# Reshaping a minibinder against 3-hydroxyacyl-CoA dehydrogenase

Here is our target, from the 3-hydroxyacyl-CoA dehydrogenase of Cryobacterium roopkundense: MSLAAHVHHSEQEAPLWEALGMPDPAPMARNLARCAVEALAGAREPEELARWVTDAVYHRILHRALISARARAMTGRPAGRPVIGMGSVWLCEPRPGIVEASVVVHTSKRVLAVALRIEATGTRWRASVIGVL

And here is our starting binder, 80 residues long: MDFKKKLRKAFKKFKGNSKKVVKEITKLFKEFLKEMKGEEDPESKLASLLVEIARLQQENGLAEDNVSTVFPFVFRYLSQ

In silico complex, binder last:
């Protein structure tokens, strides 16, 4: 997949995460968005996201993945063949240690917006909200 | 902002009725798009609004399927 997609920040002089000594959250936002979409399609085990997300997010993704797997089984369809194109990442920092992001994900079925809230917890980022919209 | 407050009110008002919640979210997105014309950096504000919608879905237990069909269409419109 091409990395031609853009990362867009609000108009602050310098990103707030730099002042906190945190890494750029955009790569994580993109990766979590891909992983979440793949997990819902049955192409990735939800447990692979567990250390990067809160318990609430993990259980929600797990629940949705199980529902999707059951629906596939009842119709005789195999786990998906995810052709995923990663689009733009849009993010802002409403306050230090909080990132709100939207990632465009292109699939064979439709274009998705993945919304993420990513929070500093100690020295690392962890997603407290992931919505595949 | 004002849109996030309107979203919270819509989720409370139409709790348990996903069709009415989706209709209200769609209406709010149309209002948002009109206000963002001429604004600098509307996409960052859109990202924040989408996160609030996702958070409210998570807190209220609404299925993502009920809302997800609206947003890719709206987002594509903003990318023109």
């Amino acid at each position: 997949m091409s990395l031609a997609a853009h990362v867009h920040h609000s108009e602050q002089e310098a990103p707030l995460w730099e002042a906190l000594g945190m890494p750029d959250p955009a790569p994580m936002a993109r990766n979590l968005a891909r992983c979440a979409v793949e997990a819902l399609a049955g192409a990735r085990e939800p447990e692979e996201l567990a250390r990067w997300v809160t318990d609430a997010v993990y259980h929600r993704i797990l629940h949705r993945a199980l529902i999707s797997a059951r629906a596939r089984a009842m119709t005789g369809r195999p786990a998906g063949r995810p052709v995923i194109g990663m689009g733009s990442v849009w993010l802002c920092e409403p306050r230090p240690g909080i990132v709100e992001a939207s990632v465009v994900v292109h699939t064979s079925k439709r274009v998705l917006a993945v919304a993420l809230r990513i929070e500093a917890t100690g020295t690392r980022w962890r997603a407290s909200v992931i919505g595949v919209l | 902002m004002d849109f996030k407050k309107k979203l919270r009110k819509a989720f409370k008002k139409f709790k348990g009725n996903s069709k009415k919640v989706v209709k209200e979210i769609t209406k709010l997105f149309k209002e948002f798009l009109k206000e963002m014309k001429g604004e600098e950096d509307p996409e960052s504000k859109l990202a924040s609004l989408l996160v609030e919608i996702a958070r409210l879905q998570q807190e209220n237990g609404l299925a993502e399927d009920n809302v997800s069909t609206v947003f890719p269409f709206v987002f594509r419109y903003l990318s023109q």

The site is a face of target strands, carrying Trp90, Glu100, Val104, Val129 and Leu133, bordered by a helix bearing Arg60 and Arg64. The binder meets it mainly through its third and fourth helices and the loop between them.

Every structure we look at, and every gain, loss or tie, is computed rather than measured. Each design changes the best one so far, which we call the template.

## A54K+P72V

Binder Ala54, in helix 3, grazes target Ala115, Val129 and Gly131, while Pro72, in helix 4, brushes target Arg110. Relative to the template, A54K+P72V is predicted to bind far worse. No reliable pose emerges. A long, charged lysine may not fit against that shallow, nonpolar patch, though the proline change could also matter.

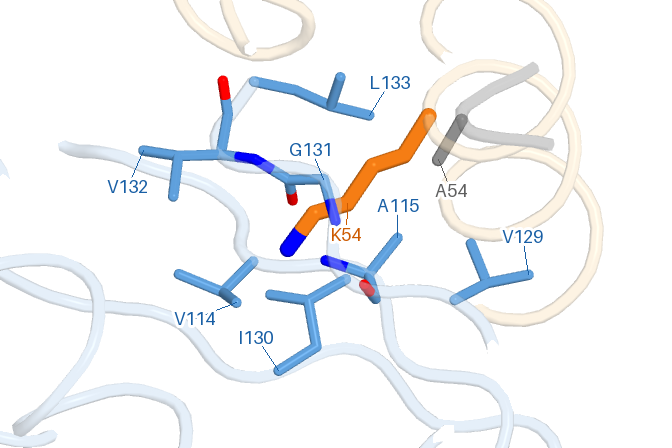
A54K overlaid on the template's pose near target Ala115, Val129 and Gly131, with the old side chain gray, the new one orange and target residues blue. In every panel, a dashed line is a polar contact in that particular model; the text follows the consensus of the predictions, so the two can differ.

## E40Q+S48H

The binder's loop residue Glu40 sits near a like charge, target Glu11, and Ser48 in helix 3 hydrogen-bonds to target Glu100. With E40Q+S48H, the binder is expected to bind less tightly. Both new residues hydrogen-bond to those same partners, but binder Lys4 loses its salt bridge to Glu100. Perhaps the bulkier histidine crowds that corner.

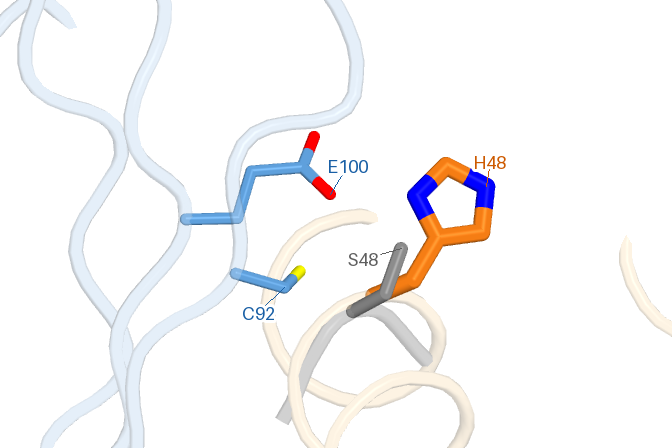
S48H beside target Cys92 and Glu100.

## E43D+A47F+S48A

All three positions lie in helix 3: Glu43 rests on target Trp90, Ala47 on target Ala101 and Ser102, and Ser48 bonds to target Glu100. This variant is predicted to be a weaker binder than the template. Phe47 reaches Trp90, but the shorter Asp43 hardly does, and Ala48 has no hydroxyl to offer. The Lys4 salt bridge goes too, so lost polar pairing may outweigh the added ring.

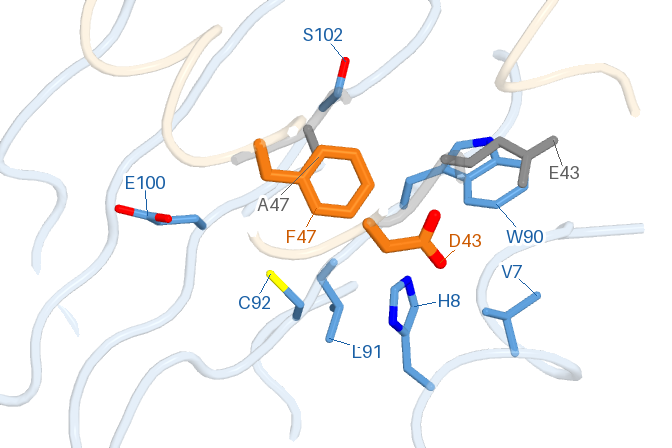
A47F and E43D around target Trp90, Glu100 and Ser102.

## E40P+R55L+P72L

Binder Arg55, in helix 3, lies against target Val129 and near the like charge of target Arg117. Glu40 is near target Glu11, and Pro72 skims target Arg110. In silico, this variant's predicted affinity declines relative to the template. Leu55 keeps the Val129 contact, while Pro40 and Leu72 find no lasting partner. Two apparent repulsions are gone, so the contacts do not readily explain the decline.

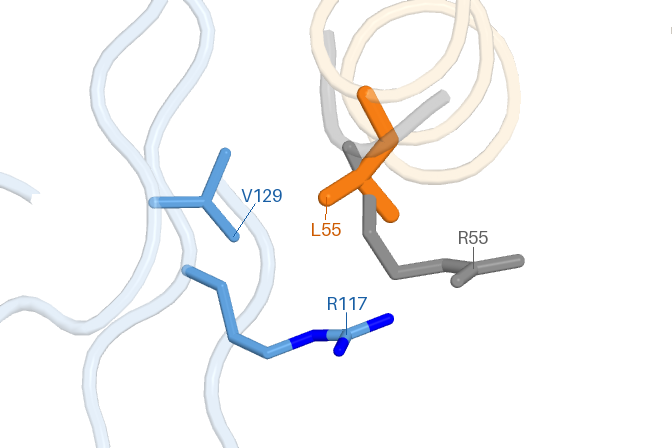
R55L beside target Arg117 and Val129.

## A54M+P72F

We return to binder Ala54, close to target Ala115, Val129 and Gly131, and Pro72, at the edge of target Arg110. Relative to the template, A54M+P72F is predicted to bind far worse, and the model cannot place it with confidence. Methionine is uncharged, so length may be the trouble at 54, although Pro72 again changes alongside it.

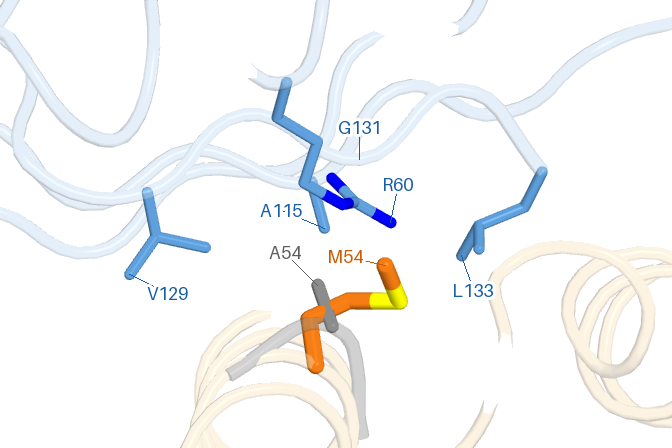
A54M near target Ala115, Val129, Gly131 and Leu133.

## V51I+F75V

Binder Val51, in helix 3, nestles among target Glu100, Ala115, Leu116 and Arg117, and Phe75, in helix 4, leans on target Val104. With V51I+F75V, the binder is expected to bind much less tightly. There is no dependable pose to inspect. Isoleucine may overfill a snug spot, or losing the ring may undermine helix 4.

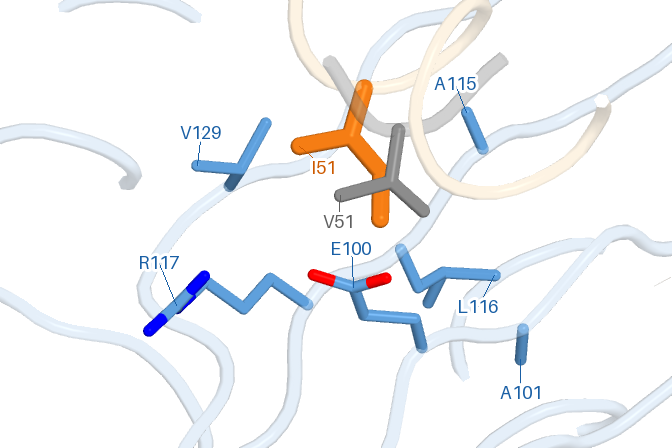
V51I among target Glu100, Ala115, Leu116 and Arg117.

## A54V+S68G

Here Ala54, lightly touching target Ala115, Val129 and Gly131, changes along with the loop residue Ser68, which grazes target Arg110 and Leu133. This variant is predicted to be about as effective a binder as the template. Val54 settles onto target Val129, Gly131 and Leu133, so a compact side chain seems to fit. But Gly68 has no steady partner, and binder Arg55 and Phe75 lose packing, perhaps cancelling any gain. We keep the template.

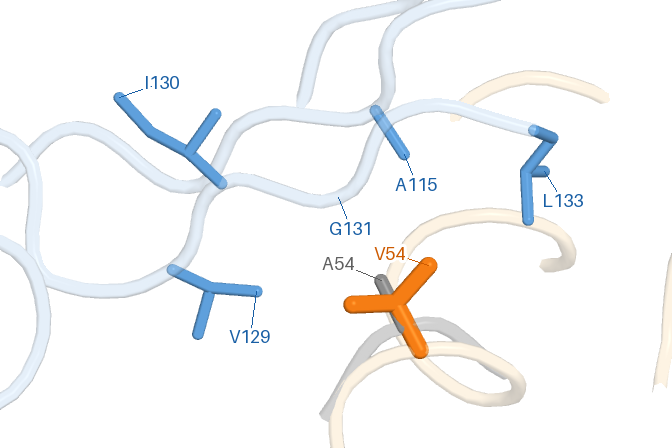
A54V against target Val129, Gly131 and Leu133.

## D41L+E43P

The binder's loop residue Asp41 brushes target His9, Ser10 and Glu11, and Glu43 rests on target Trp90. In silico, this variant's predicted affinity is roughly on par with that of the template, which stays. The pose shifts, Leu41 makes no regular contact and the Lys4 salt bridge disappears. Pro43 still meets Trp90, and proline is often tolerated near the start of a helix.

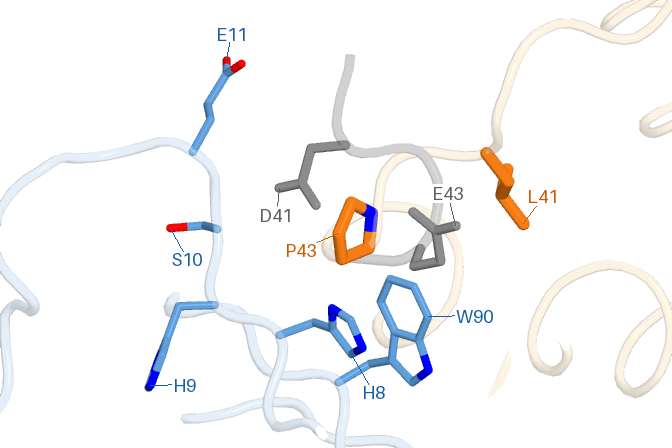
E43P and D41L near target Trp90 and the stretch from His8 to Glu11.

## E40L+Q57R

Binder Glu40 neighbors target Glu11, and Gln57, in helix 3, only just reaches target Leu133. Relative to the template, E40L+Q57R is predicted to bind far worse. No credible pose is found. An arginine at 57 could be repelled by target Arg60 and Arg64, but we cannot separate that from the loop change.

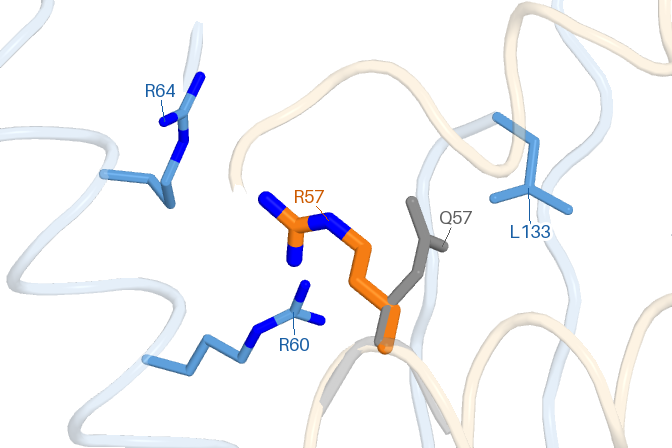
Q57R overlaid on the template's pose near target Arg60, Arg64 and Leu133.

## D41L+E43F

Again we change binder Asp41, beside target His9 to Glu11, and Glu43, on target Trp90. With D41L+E43F, the binder is expected to bind less tightly. Phe43 contacts Trp90, and Leu41 again has no steady partner. Only position 43 differs from D41L+E43P, so phenylalanine appears to suit it less well than proline, perhaps because of its bulk.

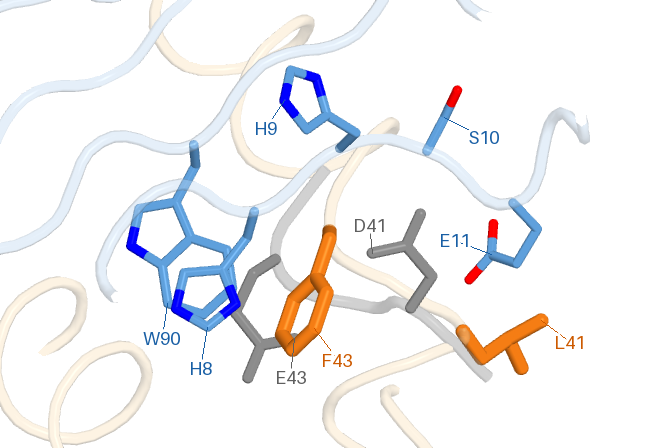
E43F and D41L near target Trp90 and the stretch from His8 to Glu11.

## A47L+Q58I

In helix 3, Ala47 sits on target Ala101 and Ser102, and Gln58 lies against target Arg60. This variant is predicted to bind about as well as the template, so we do not adopt it. Leu47 spreads across target Trp90, Leu91, Cys92 and Glu100 as well, and Ile58 stays on Arg60. However, binder Lys4 and Ser48 both lose their bonds to Glu100. The extra packing seems to be paid for in polar contacts.

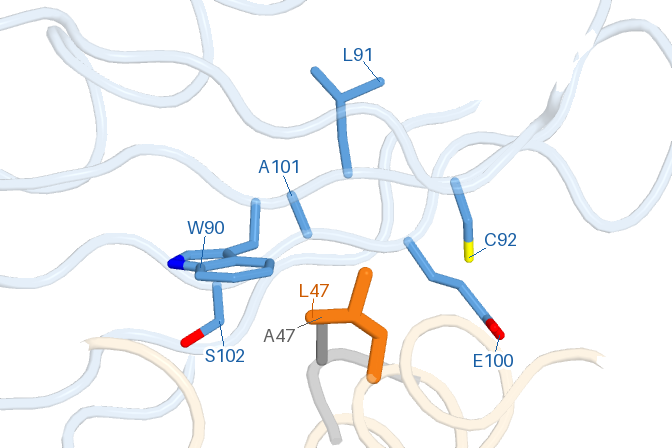
A47L among target Trp90, Cys92, Glu100 and Ser102.

## K12E+E43K

Lys12, in binder helix 1, has no regular target contact, and Glu43 rests on target Trp90. In silico, this variant's predicted affinity improves over the template, and it becomes our new template. Glu12 remains unpartnered, Lys43 stays on Trp90, and binder Phe75 loses its contact with target Val104. The contacts leave the gain unexplained. Lysine can pair favorably with an aromatic ring, but either charge reversal could be responsible.

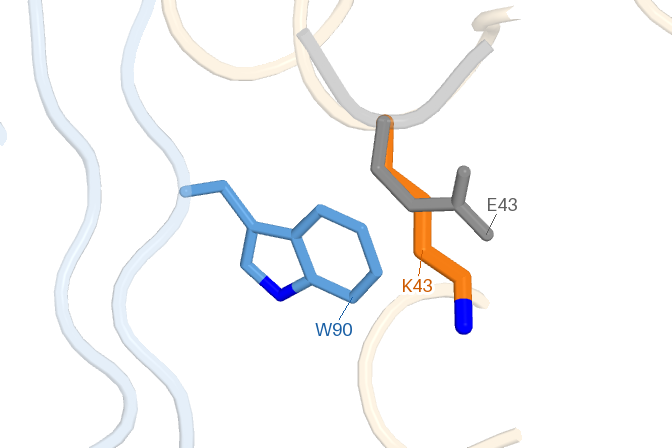
E43K beside target Trp90.

## R55K+S68Q+L78E

Binder Arg55 lies on target Val129 near Arg117, Ser68 grazes target Arg110 and Leu133, and Leu78, in helix 4, rests on target Val104. Relative to the template, R55K+S68Q+L78E is predicted to bind better, and we carry all three changes forward. Lys55 behaves much like the arginine, and Gln68 now lies against Arg110. Glu78 keeps Val104 while hydrogen-bonding to both the side chain and the backbone of target Ser88. Those bonds plausibly anchor helix 4, though this design cannot apportion the credit.

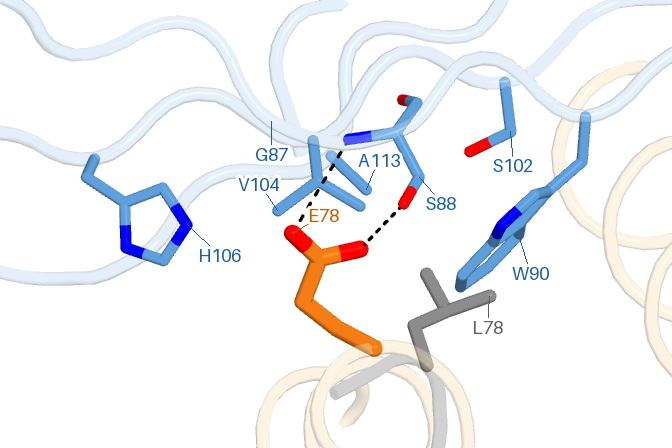
L78E near target Ser88, Trp90 and Val104.

## F71I+E78L

In helix 4 of the template, Phe71 contacts target Val111, and Glu78 bonds to target Ser88 and touches Val104. With F71I+E78L, the binder is expected to bind less tightly. Ile71 meets target Leu133 instead. Leu78 lies on target Trp90 and Val104 but cannot bond to Ser88, and binder Leu46 and Val74 both lose Trp90. Either change could contribute.

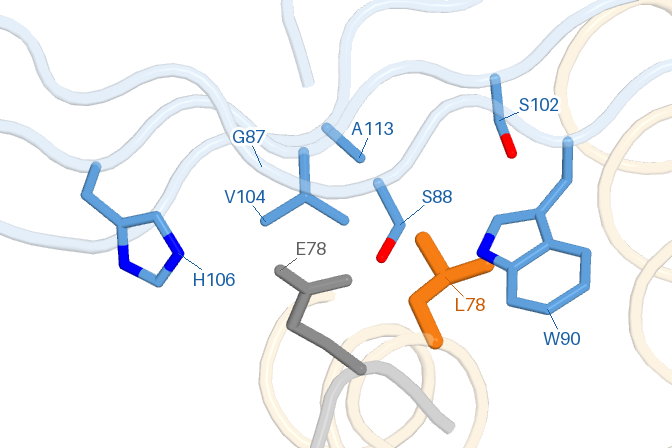
E78L near target Ser88, Trp90 and Val104.

## E39S+L46Y+F71I

The binder's loop residue Glu39 has no steady partner, Leu46 in helix 3 rests on target Trp90, and Phe71 on target Val111. This variant is predicted to be a weaker binder than the template. Tyr46 keeps Trp90, but neither Ser39 nor Ile71 holds a contact, and binder Gln58 loses its hydrogen bond to the backbone of target Ser128. The altered side-chain shapes may unsettle how both helices sit.

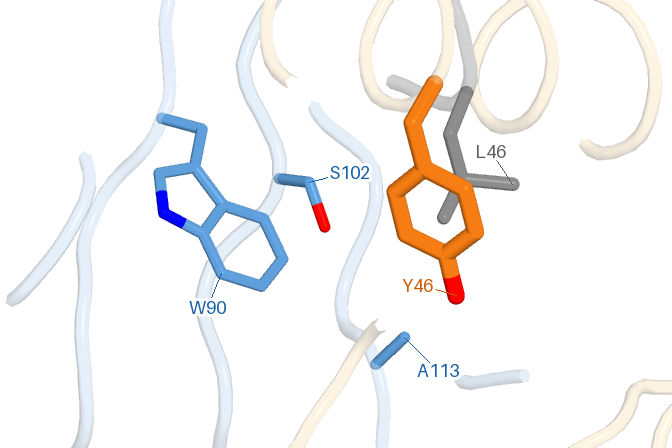
L46Y near target Trp90, Ser102 and Ala113.

## E31D+E78L

Glu31, in binder helix 2, makes no lasting target contact, while Glu78 holds target Ser88. In silico, this variant's predicted affinity declines relative to the template. Leu78 again trades the Ser88 bonds for packing on target Trp90, and binder Gln58 and Leu62 lose hydrogen bonds to target Ser128 and Arg60. Since Asp31 is a mild change with no target partner, this is our clearest suggestion that Glu78 matters.

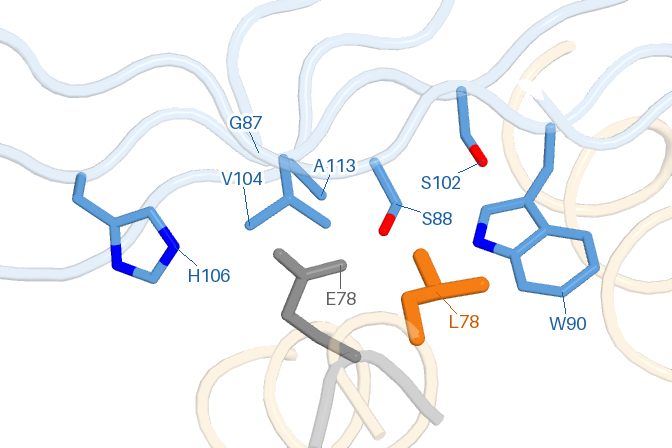
E78L with target Ser88, Trp90 and Val104.

## L46Y+E78L

These positions flank the same tryptophan: binder Leu46 rests on target Trp90, and Glu78 bonds to nearby target Ser88. Relative to the template, L46Y+E78L is predicted to bind far worse. Leu78 touches Trp90 but not Val104, and Tyr46 holds no steady contact. The Gln58 and Leu62 hydrogen bonds vanish again, although binder Gln68 gains one to target Arg110. Tyrosine and leucine may be competing for room around Trp90.

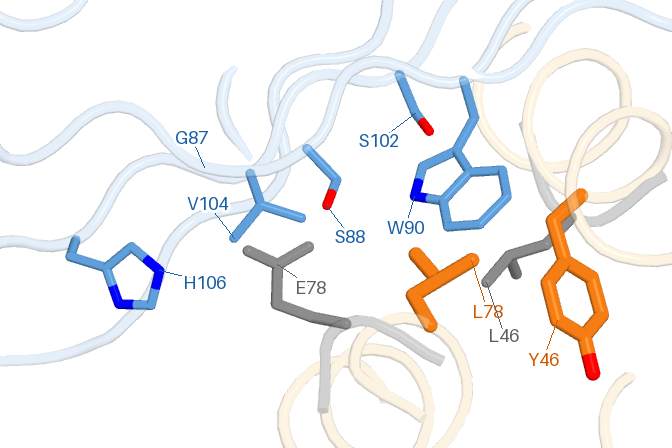
E78L and L46Y around target Ser88, Trp90 and Val104.

## E64L+S79A

Binder Glu64, in the loop after helix 3, forms a salt bridge with target Arg64, and Ser79, in helix 4, has no regular partner. With E64L+S79A, the binder is expected to bind more tightly, and we keep both changes. Leu64 tucks among target Leu40, Arg60, Ile61, Arg64 and Val132, and makes a backbone-to-backbone hydrogen bond with Val132. Binder Gln58 gains a hydrogen bond to Arg60. Ala79 still has no partner, so filling this largely hydrophobic pocket is the likelier cause, though untested alone.

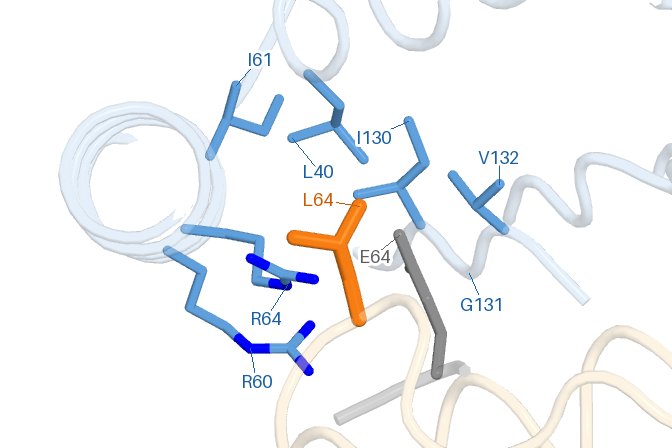
E64L among target Leu40, Arg60, Ile61, Arg64 and Val132, with the old binder overlaid on the new pose.

## What this target asks of a binder

Our best design carries K12E+E43K+R55K+E64L+S68Q+L78E+S79A. It has a confidently modelled interface and is predicted to bind far better than the starting binder.

Its sequence is: MDFKKKLRKAFEKFKGNSKKVVKEITKLFKEFLKEMKGEEDPKSKLASLLVEIAKLQQENGLALDNVQTVFPFVFRYEAQ

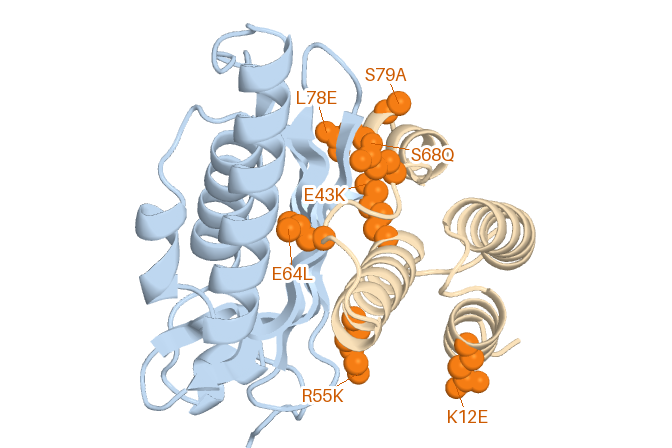
The whole final complex, with the target pale blue, the binder pale orange and the side chains that differ from the start as orange spheres.

The predictions favor a hydrophobic core with polar anchors around it. They favor leucine at binder position 64, in the pocket by target Ile61 and Val132, with binder Asp65 supplying a salt bridge to target Arg64. At 78 they favor glutamate, bonded to target Ser88.

Between these, binder Lys43, Leu46, Ala47, Val74 and Tyr77 surround target Trp90, while Leu50, Ile53 and Val70 cover target Leu133, and Phe71 meets target Val111. Binder Lys4 and Ser48 hold target Glu100 beside a snug Val51, and Gln58 bonds to target Arg60 and Ser128.

The predictions lean against long side chains at binder position 54, new aromatic rings at 43, 46 or 47, arginine at 57, and replacing Ser48, Phe71 or Pro72. V51I+F75V also fares very poorly. Most of these cautions come from combined changes, so they remain tentative. Across the designs, extra packing tends to bring no predicted gain when it costs hydrogen bonds.